# Shaping a minibinder for a Leptospira histidine kinase-like ATPase domain

The target is a histidine kinase-like ATPase domain protein from Leptospira vanthielii.

Target sequence: MEPNTEKVVKIPNNLDSLSLVRQEVKTFLIDDFPLDAVGKVIFCIDEIVTNIIEHGFPNKTNSLIQVRMIKTSKDLKFIITDSGIPFDPTKKKSDTWKHLYESGSDGGFGLRSVKKIMTVEYKRLVAESLNELTLSYTRINR

Starting binder: EEEDVKPYFRFILGLFLKYFSSVRAVVGNLEKVEEKMEKFAEDLAKAKNDDELDRAVDKLLKSD

Every structure and every verdict on binding here comes from computer prediction, not measurement.

## Helix 1 and its partners

What happens when the starting binder takes L15K and S22I? Predicted binding is improved, and this design becomes the baseline. In helix 1, Lys15 keeps leucine's contact with the target's Phe109 and adds a salt bridge to Asp106. Where Ser22 met only the target's Phe43, the larger, nonpolar Ile22 also reaches Arg22, Ile42 and Asp46. Either change could account for the gain.

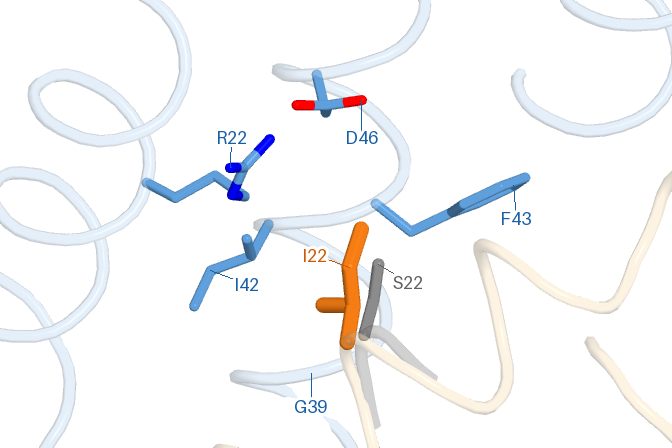
S22I beside the target's Arg22, Ile42, Phe43 and Asp46, with the old side chain gray, the new one orange and target residues blue. In every panel, a dashed line is a polar contact in that particular model; only those that persist from model to model count as bonds in the text.

How do V26E and D50L fare? They reduce predicted binding and are dropped. Glu26 forms salt bridges with the target's Arg22 and Lys26, but leaves valine's site on Leu35, Val38 and Gly39. In helix 3, Leu50 rests against the target's Lys98, giving up aspartate's hydrogen bond to the Trp97 backbone and its salt bridge to Arg112. The new contacts apparently cannot replace the old.

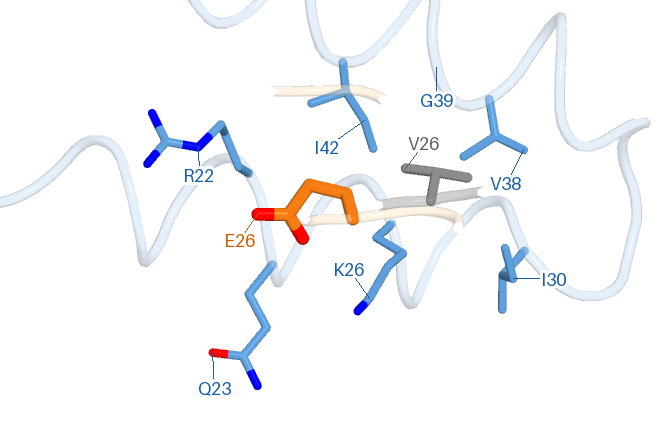
V26E with the target's Arg22, Lys26, Val38, Gly39 and Ile42.

## The aromatic contacts

What about F11L with D54P? Predicted binding is sharply reduced, with no reliable placement of the binder. In the baseline, Phe11 lies against the target's Leu100 and Tyr101, while Asp54 hydrogen-bonds to Trp97 and pairs with Arg112 and Lys116. Leucine offers less surface, and proline removes the charge and may distort helix 3.

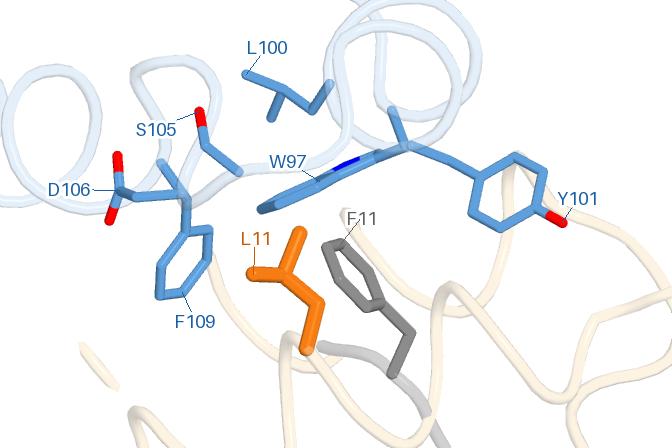
F11L near the target's Leu100, Tyr101 and Phe109.

Where do F16R and A25P lead? To greatly reduced predicted binding, and again an uncertain complex. Arginine brings a charge to a position where the binder's Phe16 meets the target's Phe109. Ala25 only grazes the target's Lys26, but proline lacks the backbone hydrogen a helix needs, so the damage could lie within the binder itself.

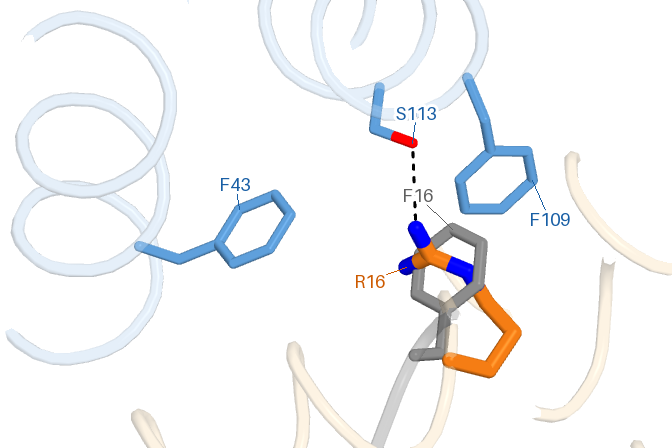
F16R with the target's Phe43, Phe109 and Ser113.

What do F11Q and A25I do? Predicted binding is reduced, so the baseline stands. Gln11 still reaches the target's Tyr101 but loses Leu100, while Ile25 stays as marginal to Lys26 as alanine was. Replacing a nonpolar ring with an amide seems the likelier cause, though the pair cannot be separated.

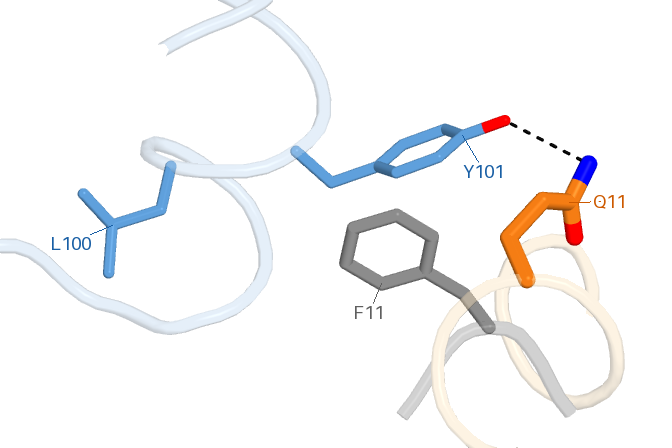
F11Q beside the target's Leu100 and Tyr101.

How does the binder respond to F16Y and L60A? This design shows reduced predicted binding. Tyr16 hydrogen-bonds to the target's Ser113 but leaves Phe109, and Ala60 loses leucine's faint contact with Lys40. The binder's Lys15 also switches from the target's Asp106 to Glu47. The hydroxyl may shift the ring unfavorably, or the smaller alanine may loosen the binder's own packing.

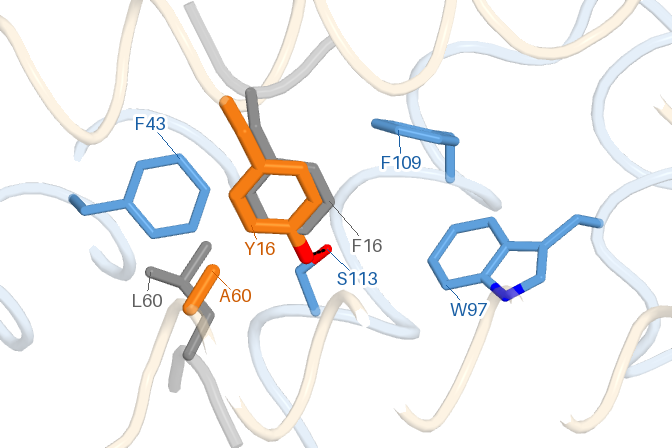
F16Y and L60A, with the target's Phe43, Trp97, Phe109 and Ser113.

And the pair F11Y and I22Y? With both in place, predicted binding is reduced. Tyr11 keeps the target's Leu100 and Tyr101, and Tyr22 keeps isoleucine's partners while adding a hydrogen bond to Asp46. Apart from the binder's Val26 slipping off the target's Gly39, the contacts offer little explanation.

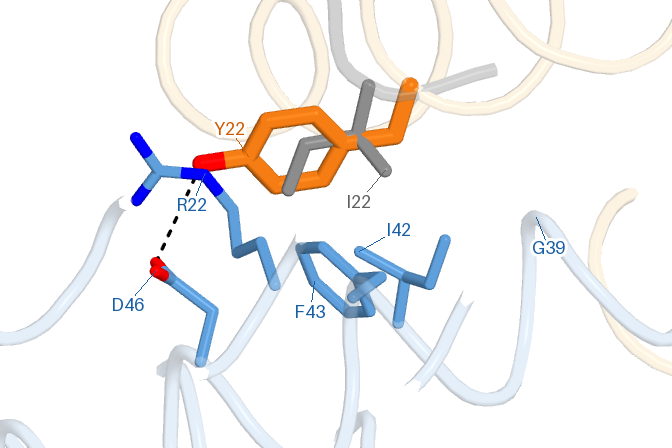
I22Y among the target's Arg22, Ile42, Phe43 and Asp46.

What comes of F11W with F16M? Predicted binding is essentially unchanged, and the baseline stays. The broader Trp11 adds the target's Phe109 to Leu100 and Tyr101, and Met16 holds Phe109 as phenylalanine did. Both changes preserve nonpolar bulk, so both may be neutral, or a gain at one may mask a loss at the other.

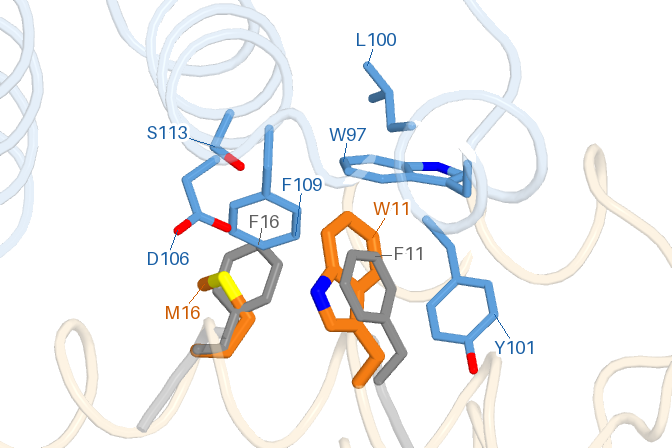
F11W and F16M around the target's Leu100, Tyr101 and Phe109.

## Helix 1 and the binder's tail

What if I22L, V26P, D58E and D64L arrive together? Predicted binding is heavily reduced, and the binder finds no dependable position. Proline is a natural suspect, since it could disturb helix 1 where Val26 meets the target's Leu35, Val38 and Gly39. But Leu22 also reshapes the contact with the target's Ile42 and Phe43, Glu58 lengthens the partner of Lys116, and Leu64 removes a charge near Asp36.

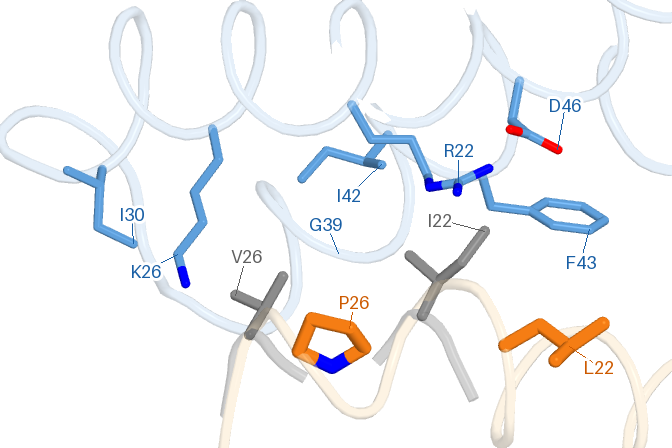
V26P and I22L laid onto the earlier design's pose, near the target's Lys26, Gly39, Ile42 and Phe43.

How do K15R and D64N compare with the baseline? They leave predicted binding about unchanged and are not kept. Arg15 stays against the target's Phe109 without lysine's salt bridge to Asp106. At the tail, Asn64 removes a negative charge near the target's Asp36 and only brushes the surface. Either the bridge is dispensable or relief from repulsion offsets its loss.

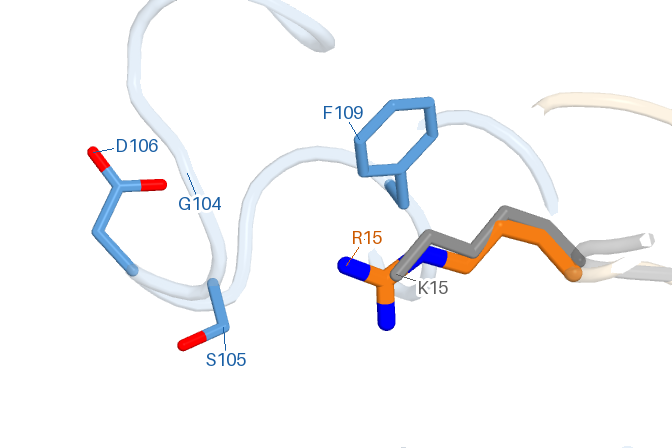
K15R beside the target's Asp106 and Phe109.

What follows from K15E and D58G? Predicted binding is reduced. Glu15 still touches the target's Phe109, but now carries the same charge as Asp106, and the bridge disappears. Gly58 gives up the salt bridge to the target's Lys116 and hardly reaches it. Charge reversal could be responsible, as could glycine's tendency to weaken a helix.

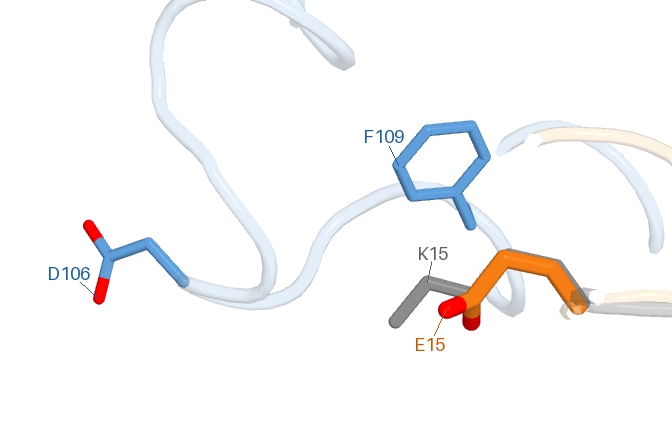
K15E with the target's Asp106 and Phe109.

## The N-terminal end and middle of helix 1

What is the effect of Y8T, F11W, I12L and K62R? Together they improve predicted binding and form the new baseline. Thr8 trades the target's Tyr101 for Trp97 while keeping Lys98. Trp11 and Leu12 retain their old partners and both gain the target's Phe109, whereas Arg62 leaves Lys116 and just skims Lys40. Fuller cover of Phe109 is a plausible benefit, but similar contacts brought no gain when F11W came with F16M, so tryptophan alone cannot be credited.

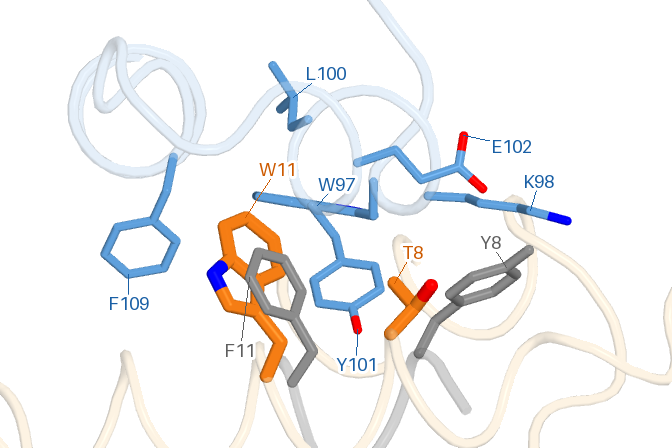
F11W and Y8T by the target's Trp97, Lys98, Leu100, Tyr101 and Phe109.

How does this baseline take W11N and L12M? Predicted binding is drastically reduced, leaving no trustworthy complex. Small, polar asparagine is unlikely to span the target's Leu100, Tyr101 and Phe109 as tryptophan does. Methionine is a milder change at position 12, which faces the target's Trp97 and Phe109, so suspicion falls mainly on the lost ring.

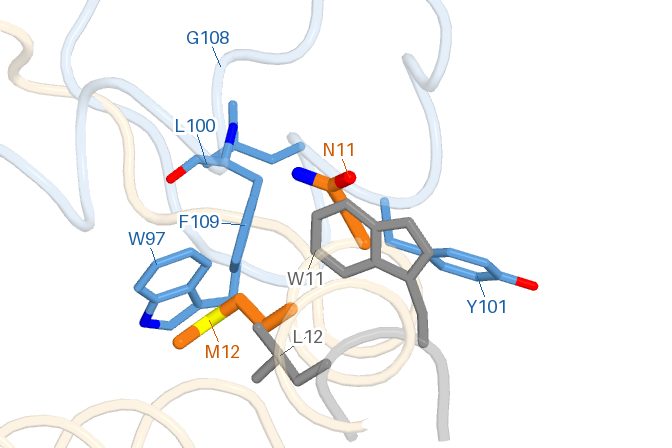
W11N and L12M laid onto the earlier design's pose, with the target's Trp97, Leu100, Tyr101 and Phe109.

What about D4E, Y19N, I22L and D58Q? The result is much reduced predicted binding and no convincing docked structure. The binder loses the Tyr19 ring that lay against the target's Lys40 and Phe43, and Ile22 is reshaped next to it, which together could undermine this patch. Gln58 also lacks the charge that paired with the target's Lys116. Position 4 had only a glancing contact with the target's Lys98.

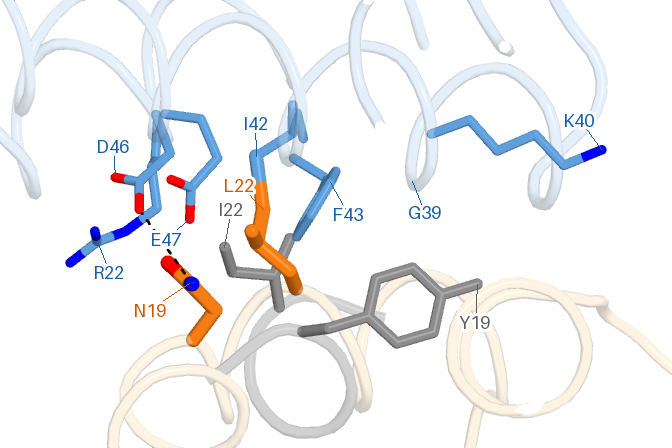
I22L and Y19N near the target's Lys40, Ile42 and Phe43.

## Helix 3 and the edges of the interface

What happens with V57N and D64W? Predicted binding is reduced by a wide margin. Valine at 57 touched the target's Trp97 and Lys116, but polar asparagine keeps only Trp97. Trp64 settles against the target's Lys40 instead of forming aspartate's salt bridge with Arg142. Meanwhile the binder's Tyr19 loses that same Lys40, and its Lys18 loses bridges to the target's Asp46 and Glu47, suggesting a broader shift.

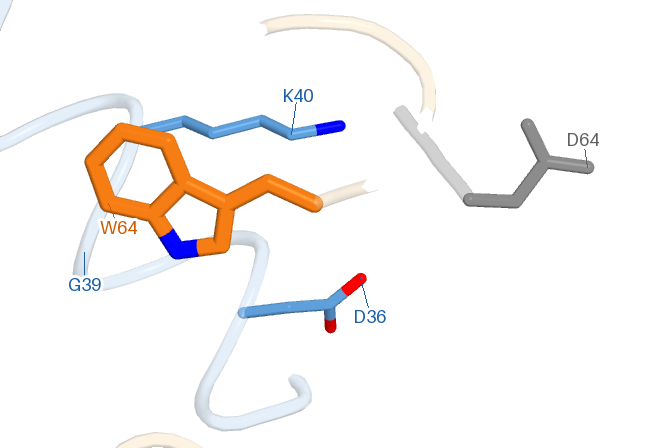
D64W by the target's Asp36, Gly39 and Lys40, with the old binder laid onto the new pose.

Where do D4N and L61Y leave the binder? With reduced predicted binding, so neither is kept. Asn4 loses a slight contact with the target's Lys98. Tyr61 preserves leucine's contacts with the target's Lys40, Ser113, Lys116 and Ile117 and adds a hydrogen bond to Ser113. The binder's Phe16 parts from the target's Phe43, which could reflect crowding, but the contacts give no clear cause.

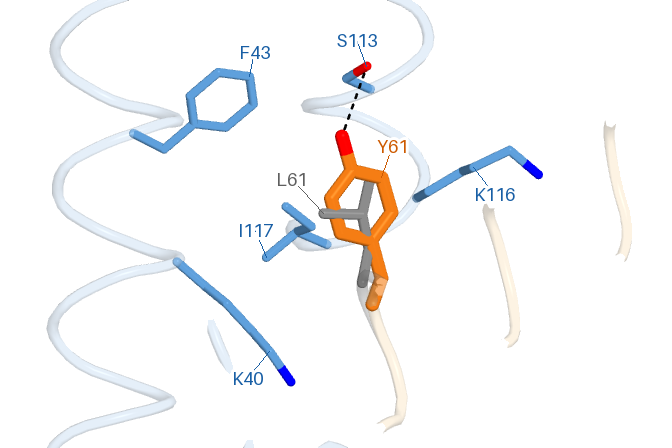
L61Y among the target's Lys40, Phe43, Ser113, Lys116 and Ile117.

How do V27T and D58T turn out? Predicted binding is improved, making this the baseline. At the end of helix 1, Thr27 sits more firmly on the target's Leu35 than valine did. Thr58 replaces the salt bridge to the target's Lys116 with a hydrogen bond and close packing, and the binder's Arg62 now bonds to that lysine's backbone. A close fit may matter more here than opposite charge.

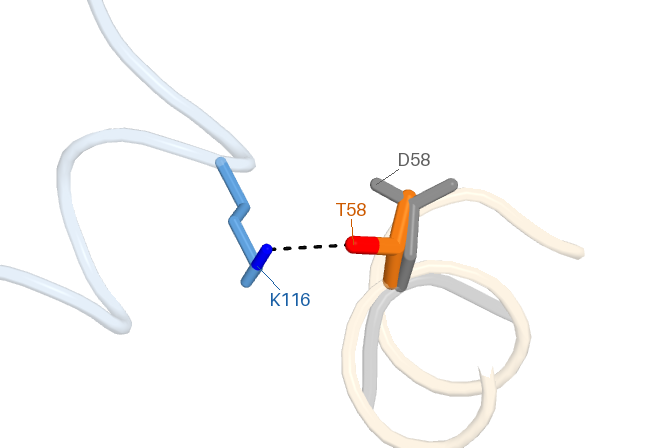
D58T beside the target's Lys116.

What do L12I, D50E, T58D and D64N bring? Reduced predicted binding, and the baseline holds. Ile12 keeps the target's Trp97 but loses Phe109. The longer Glu50 retains the bridge to the target's Arg112 but misses the Lys98 backbone. Asp58 restores the salt bridge to the target's Lys116, and Asn64 makes no lasting contact. Several small losses of fit may add up.

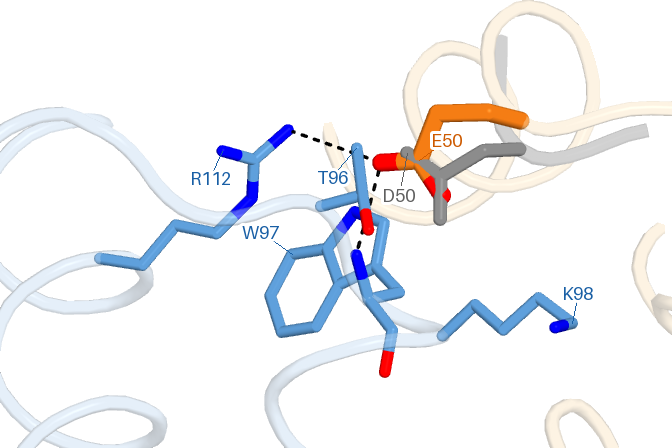
D50E with the target's Thr96, Trp97, Lys98 and Arg112.

What is the outcome of P7A and V23R? Predicted binding is practically unchanged, so they are not carried forward. Ala7 meets the target's Tyr101 as proline did. Arg23 keeps the target's Gly39 and adds a salt bridge to Asp36, but the binder's Val26 loses the target's Leu35 and Val38, perhaps cancelling any benefit.

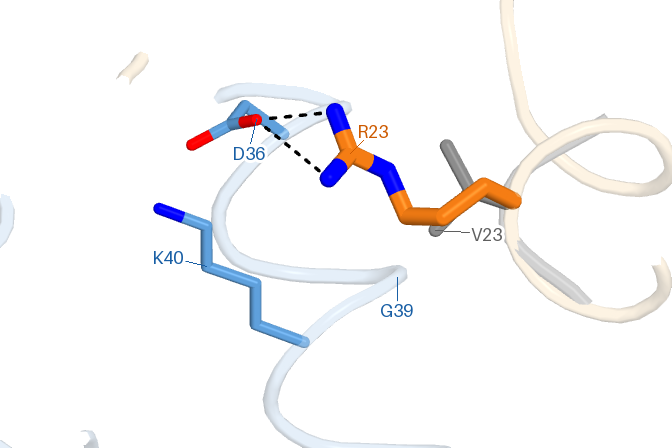
V23R near the target's Asp36, Gly39 and Lys40.

## What the target wants from a binder

The best design carries Y8T, F11W, I12L, L15K, S22I, V27T, D58T and K62R. Its predicted binding is greatly improved over the start, and its interface is modelled with confidence.

Final binder: EEEDVKPTFRWLLGKFLKYFSIVRAVTGNLEKVEEKMEKFAEDLAKAKNDDELDRAVTKLLRSD

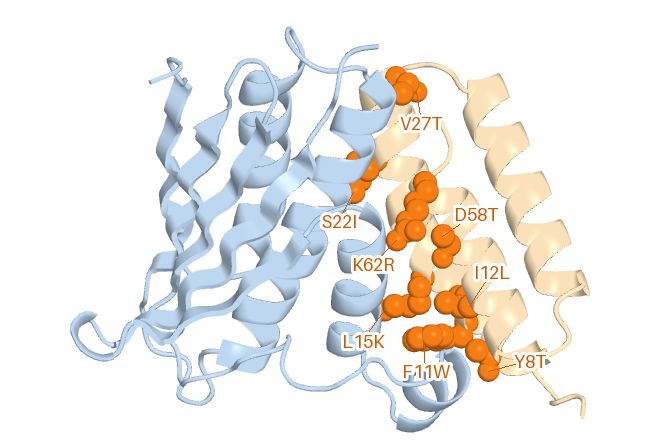
The whole final complex, with the target pale blue, the binder pale orange and side chains that differ from the start as orange spheres.

Along helix 1, the predictions favor nonpolar cover for the target's Trp97, Leu100, Tyr101 and Phe109: a large ring at binder position 11, leucine at 12, and phenylalanine or perhaps methionine at 16. Further along, Tyr19 and Ile22 cover the target's Phe43, and Val26 fits against Leu35 and Val38, with Thr27 alongside. Positive side chains at binder positions 15 and 18 suit the target's Asp106, Asp46 and Glu47.

On helix 3, the favored designs keep Asp50 and Asp54 facing the target's Trp97 and Arg112, nonpolar Val57 and Leu61 against its Lys116, and a compact Thr58 that hydrogen-bonds to that lysine.

The predictions disfavor designs with new prolines inside the helices, polar amides at binder positions 11, 19 or 57, or an acid at 15 or 26. Extra hydrogen bonds from tyrosines at 16, 22 and 61 bring no predicted gain either. Because every design combines changes, these preferences are inferences, but they point toward preserving the nonpolar fit and adding polar contacts only where they leave it intact.